# A nanobody interface on Thermaceae cytidine deaminase

The target is a cytidine deaminase from Thermaceae, or possibly one domain of it. The site combines a helical face near the N-terminus with neighbouring strands and part of another helix. All structures and binding outcomes described here are computed predictions, not measurements.

Target sequence: MPETPQDVLELLQTLLQRAYAPYSRYSVAAVVRSKSGRLYGGVNVENAAYPLSRCAEQSAVLQMVSAGEREIAEVWVMSRGQRPATPCGGCRQVLIEFAPPSLPVHCLSSEGTALHITLGELLPYSFTRSYLEED

Starting nanobody: QVKLQESGGGLVQPGGSLRLSCASSVPVSILFANGWYRQAPGKQRELVAGIDDRDITTYADSVKGRFTISRDDAKNTVFLQMNSLTTEDTAVYYCNAIRQERGPYNIYWGQGTQVTVSS

Predicted complex (target, then binder):
């Protein structure tokens, strides 16, 4: 089981305090590392119209893509509490657009528990751009 | 690109106090967050205290009420005030800084300063 780097843990814990979750009180932070090695972060942002809420993973990916990078090498997601939350289904789909199924996804709780899993295990038989290509 | 230098460590008796300083080569006001970590022999490095650019602080349970992190923008320095020290606080103490540079976050570490609590 790979240990999460201490600097990534600090970044996640700092970001976690910035989550906007007034309705569920369920705060989540995410960090993606690009193929070039850079770290991008994000937090969940709830909306009173719940379908408009945005996950932490998407927030981090948007920062990465806005910075001109489109390849994810590693993902950490930290949730408040004792049990690590996994990415929601929509967030798994966001990740697969920019990463292979072998992408490591580290789901962490703020209390130190962890689940280490691949994106392919989280999202088997995913819809990807290859389904839109007919050759 | 950010250099950090810890100072203020040393030998102290149980119940005593120390104040650690972390001098930054860049203004602390441009840093996203600063943290103090410690590593005792044979143990993993652990977060002791953190402070972010909104001055929101966090503390490890083992040091709450005894340690205080602060930063002084005029001195470009982050401090850790350590009171009521015990032998279990003996460790090398490291400061770090997180800087967001046009999107990505970069993280920098100092070299550490030894704190020894013994009678």

Numbering is sequential along each chain rather than by an antibody scheme. Every change is made in the nanobody, and each variant is compared with the parent sequence, meaning the best design so far.

## Around the target's Glu10

With valine in place of Ile98 in CDR3, predicted binding weakens. Isoleucine rests against the target's Glu10 and Leu11, and valine, one carbon shorter, may fill that space less well. The variant cannot be placed reliably on the target, so this explanation is tentative. Ile98 stays.

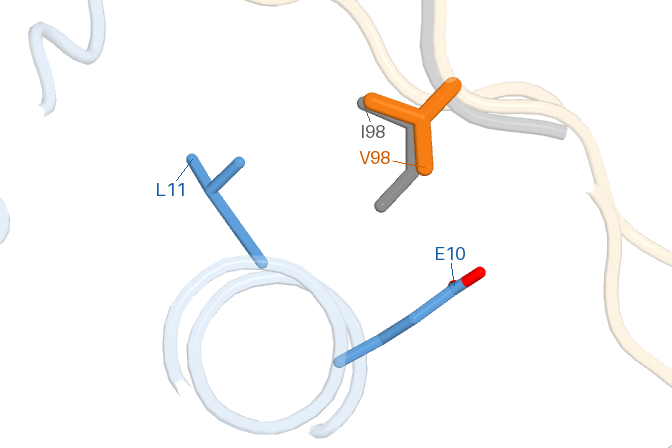
Valine in place of Ile98 beside Glu10 and Leu11, with the old side chain gray, the new one orange and target residues blue. Throughout, dashed lines are the polar contacts of just the one model drawn; a bond that most other predictions lack is treated as absent in the text.

For the variant with arginine in place of Asn34 in CDR1, the predicted strength of binding is about the same. Asparagine only grazes the target's Glu10, and arginine, despite its complementary charge, finds no stable partner. Hydrogen bonds appear elsewhere, from the nanobody's Thr58 and Trp109 to the target's Gln17 and Asp7 respectively, without evident benefit. Asn34 is retained.

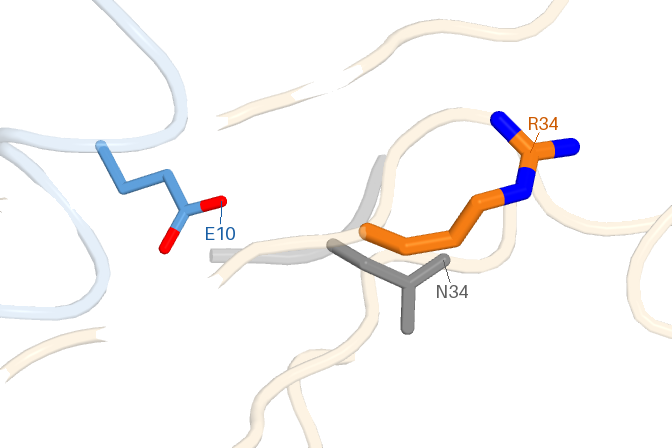
Arginine in place of Asn34, shown with the target's Glu10.

The computed effect of leucine in place of Ala33 in CDR1, together with threonine in place of Ile56 in CDR2, is an increase in binding. Alanine hardly reaches the target's Glu10 and Thr14, whereas leucine lies against Glu10, whose methylene groups offer a nonpolar surface. Position 56 brushes the target's Gln17 before and after. The nanobody's Leu47 gains packing on Glu10 and Trp109 a hydrogen bond to Asp7, while Asn96 and Ile98 lose their hold on Glu10. This variant cannot apportion credit between the changes, and both enter the parent sequence.

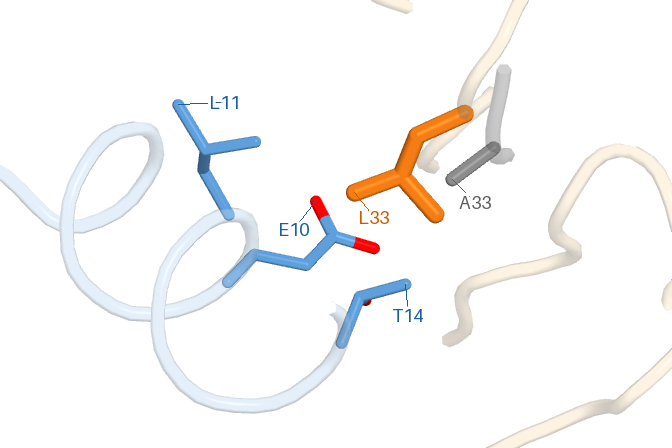
Leucine in place of Ala33, shown with the target's Glu10, Leu11 and Thr14.

## CDR3 and the target's strands

Alanine in place of Pro104 in CDR3, compared with the parent sequence, is predicted to enhance affinity. Both residues sit against the target's Arg38 and Tyr40, so the contacts do not explain the gain. Freedom from proline's ring may let the loop settle more comfortably. Ala104 is carried forward.

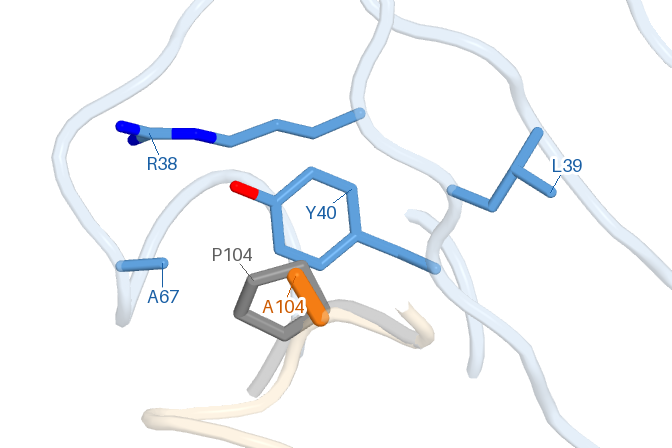
Alanine in place of Pro104, shown with the target's Arg38, Leu39, Tyr40 and Ala67.

With serine in place of Thr58 in CDR2 and proline in place of Gly103 in CDR3, predicted binding weakens sharply. Serine, like threonine, makes only marginal contact with the target's Glu10. Glycine skims the target's Leu39, Tyr40 and Gln63, while proline presses against Tyr40, Gln63 and Ala67. Proline may constrain the loop unfavourably despite this closer contact, but its effect is not isolated. Neither change is kept.

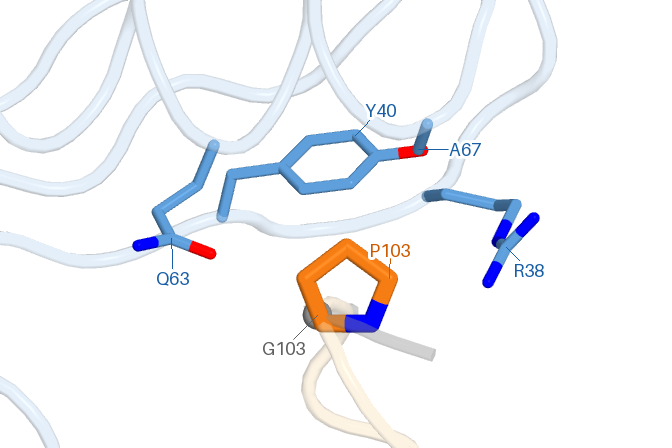
Proline in place of Gly103, shown with the target's Arg38, Tyr40, Gln63 and Ala67.

## The helical face from Asp7 to Arg18

For the variant with tryptophan in place of Phe32 in CDR1 and threonine in place of Ile107 in CDR3, the predicted strength of binding falls. Phenylalanine covers the target's Leu11, Thr14 and Arg18, and tryptophan adds Leu15. The smaller, polar threonine keeps isoleucine's contact with the target's Asp7 but loses Leu39. Contacts around the target's Glu10 rearrange, and the nanobody's Asp52 and Tyr105 lose packing on Thr14 and Gly41 respectively. Either change could be responsible, and both are dropped.

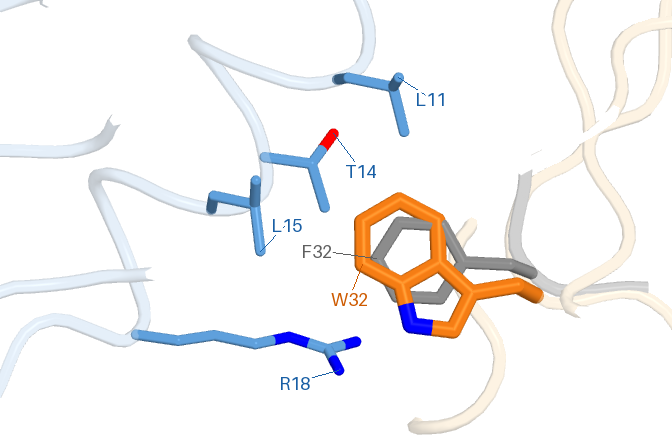
Tryptophan in place of Phe32, shown with the target's Leu11, Thr14, Leu15 and Arg18.

Glutamate in place of Arg54 in CDR2 produces essentially no change in computed binding. Arginine lies against the target's Arg18 despite their like charges, while glutamate scarcely reaches it. Relief of repulsion may be offset by lost packing, and no salt bridge forms. Arg54 remains.

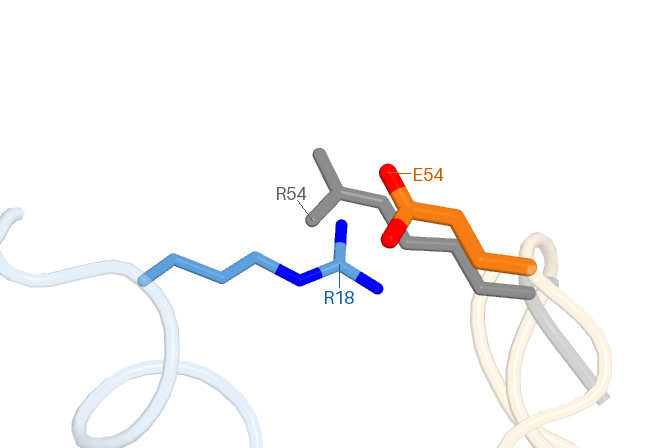
Glutamate in place of Arg54, shown with the target's Arg18.

Tryptophan in place of Asp53 in CDR2, combined with histidine in place of Asn96 in CDR3, is predicted to reduce affinity greatly. Tryptophan trades a salt bridge to the target's Arg18 for packing alone. Histidine forms a hydrogen bond to the target's Glu10, where asparagine only skirts Asp7 and Glu10. The nanobody's Gln44 also loses its hydrogen bond to the target's Glu3, and Asp52 its packing on Thr14. The missing salt bridge is a plausible cause, though histidine may contribute. The parent sequence stands.

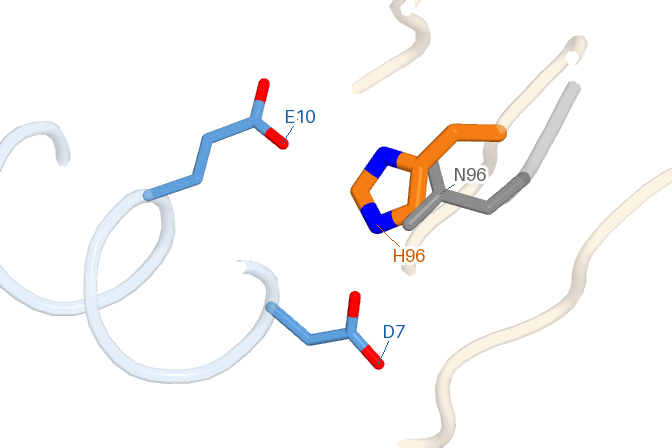
Histidine in place of Asn96, shown with the target's Asp7 and Glu10.

With alanine back in place of Leu33, predicted binding weakens. Packing on the target's Glu10 gives way to faint contact with Glu10 and Thr14. The nanobody's Tyr37, Asn96 and Ile98 regain contacts with Glu10, but Leu47 loses its own, and Tyr37 leaves the target's Gln6. Because Thr56 is still present, this reversal shows that leucine itself contributes, probably by filling the space beside Glu10. Leu33 is kept.

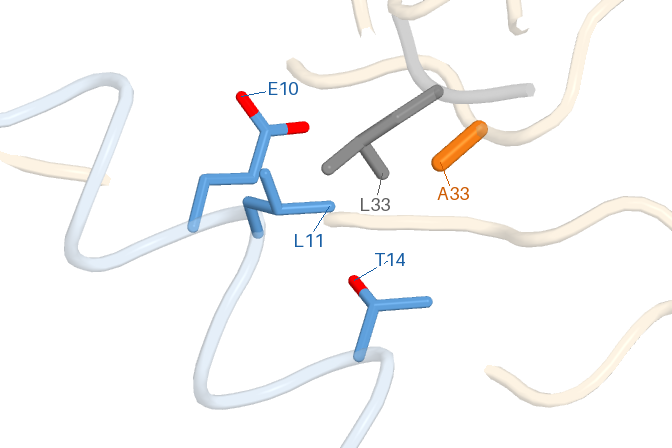
Alanine in place of Leu33, shown with the target's Glu10, Leu11 and Thr14.

For the variant with lysine in place of Thr58, the predicted strength of binding grows. Threonine is at the limit of contact with the target's Glu10, whereas the long, positively charged lysine forms a salt bridge with it. This appears to outweigh the loss of a hydrogen bond from the nanobody's Tyr37 to the same glutamate. Lys58 joins the parent sequence.

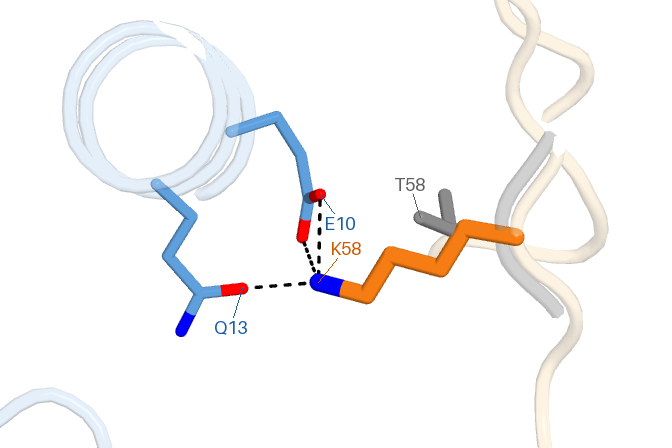
Lysine in place of Thr58, shown with the target's Glu10 and Gln13.

The computed effect of glutamate in place of Asp52 in CDR2 is a decrease in binding. Both acids lie against the target's Thr14 and form a salt bridge with Arg18, leaving the decline unexplained by contacts. The longer chain may fit less easily or cost more to immobilise. Asp52 stays.

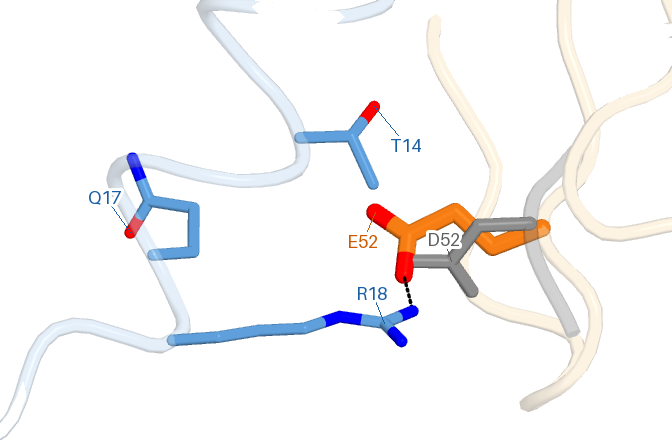
Glutamate in place of Asp52, shown with the target's Thr14, Gln17 and Arg18.

## The CDR3 and CDR1 loops

Leucine in place of Gly103, compared with the parent sequence, is predicted to leave affinity roughly unchanged. Glycine's glancing contacts become packing against the target's Tyr40, Ser66 and Ala67. There seems to be room for a side chain here, but little reward for it. Gly103 is retained.

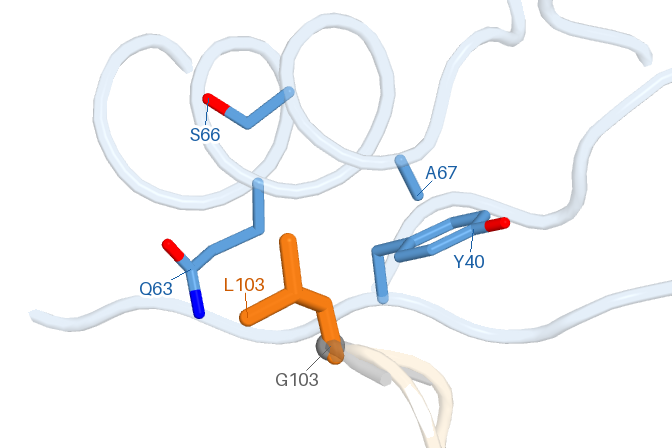
Leucine in place of Gly103, shown with the target's Tyr40, Gln63, Ser66 and Ala67.

With phenylalanine in place of both Leu33 and Gly103, predicted binding weakens markedly. Phe33 meets the target's Glu10 as leucine does, and Phe103 spreads over Tyr40, Gln63, Ser66 and Ala67, where glycine offers little. The nanobody's Ile98 gains contact with the target's Leu11, but Tyr105 loses its packing on Tyr40. Either ring may crowd the interface, and neither is adopted.

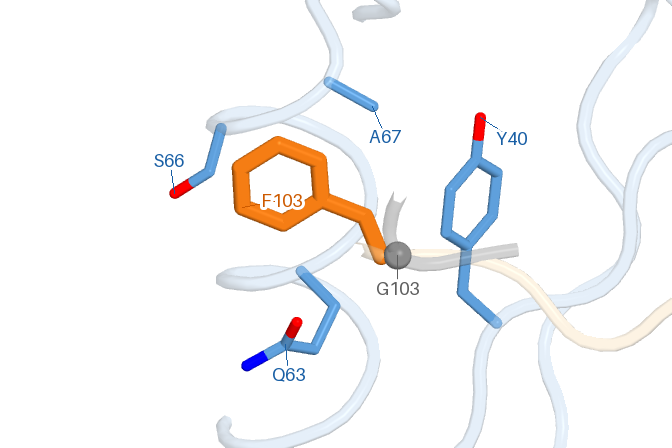
Phenylalanine in place of Gly103, shown with the target's Tyr40, Gln63, Ser66 and Ala67.

For the variant with tryptophan in place of Phe32 alone, the predicted strength of binding declines. The larger ring again adds the target's Leu15 to Leu11, Thr14 and Arg18, and the nanobody's Ile98 gains contact with Leu11. Tryptophan is thus unfavourable even without Thr107, perhaps because its bulk or polar nitrogen fits poorly, although the contacts reveal no cause. Phe32 remains.

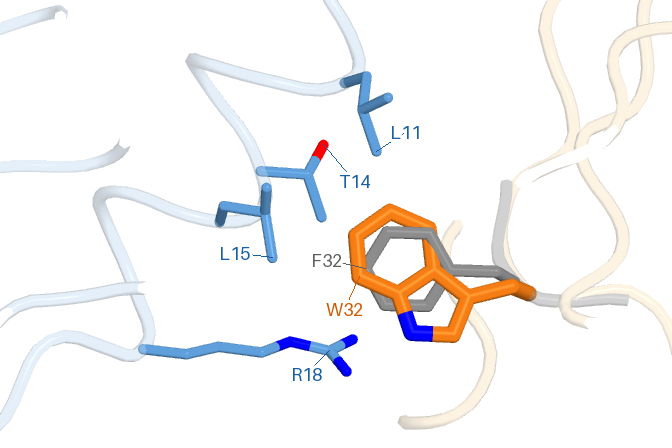
Tryptophan as the sole change, in place of Phe32, shown with the target's Leu11, Thr14, Leu15 and Arg18.

Threonine in place of Ser29 in CDR1 makes no appreciable difference to computed binding. Neither residue holds a lasting contact with the target, so the extra methyl group presumably has nothing to engage. Ser29 stays.

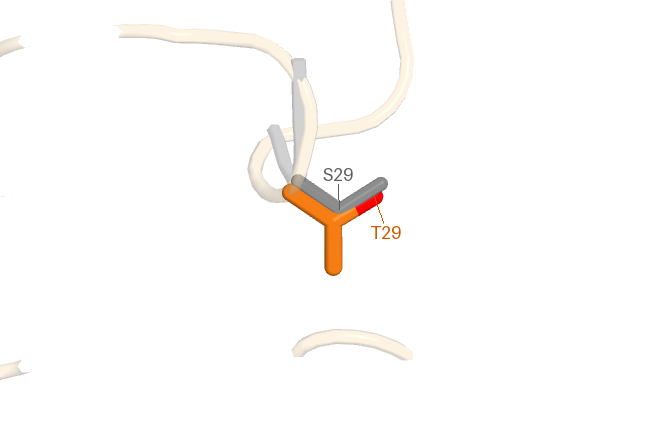
Threonine in place of Ser29, with no target residue near enough to be drawn.

## The assembled interface

The best design carries Leu33, Thr56, Lys58 and Ala104. It is predicted to bind far better than the starting nanobody, and its interface is modelled with confidence.

Final nanobody: QVKLQESGGGLVQPGGSLRLSCASSVPVSILFLNGWYRQAPGKQRELVAGIDDRDTTKYADSVKGRFTISRDDAKNTVFLQMNSLTTEDTAVYYCNAIRQERGAYNIYWGQGTQVTVSS

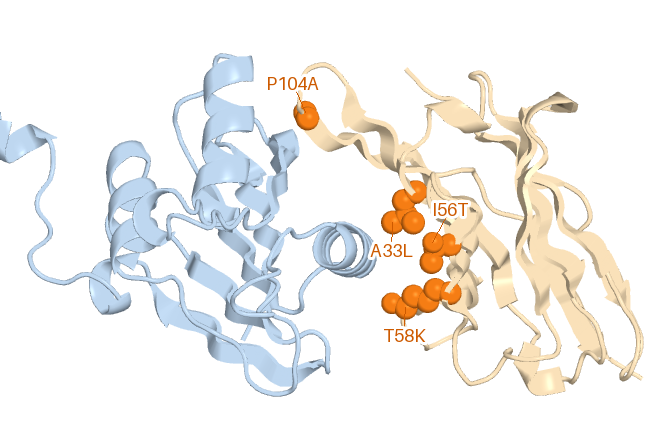
The final complex, with the target pale blue, the nanobody pale orange and side chains that differ from the start as orange spheres.

The predictions favour a binder that meets the target's Glu10 in two ways, with aliphatic packing from Leu33 and Leu47 and a positive charge from Lys58. The target's Arg18 pairs with short acids at nanobody positions 52 and 53, while Phe32 covers the adjacent Leu11 and Thr14. On the target's strands, the small Ala104 sits against Arg38 and Tyr40, and the aromatic Tyr105 packs on Tyr40 and Gly41, reaches Leu11 and makes a backbone hydrogen bond to Leu39. The nanobody's Tyr37, Ile107 and Trp109 complete the interface at the target's Gln6 and Asp7.

The predictions disfavour tryptophan at nanobody position 32, alanine at 33, glutamate at 52, proline at 104 and, less certainly, valine at 98. Proline or phenylalanine at 103, phenylalanine at 33, tryptophan at 53 and histidine at 96 also warrant caution, although each appears only in a paired change. Added bulk or complementary charge alone does not ensure better predicted binding, which seems to depend on a side chain reaching its partner without crowding its neighbours.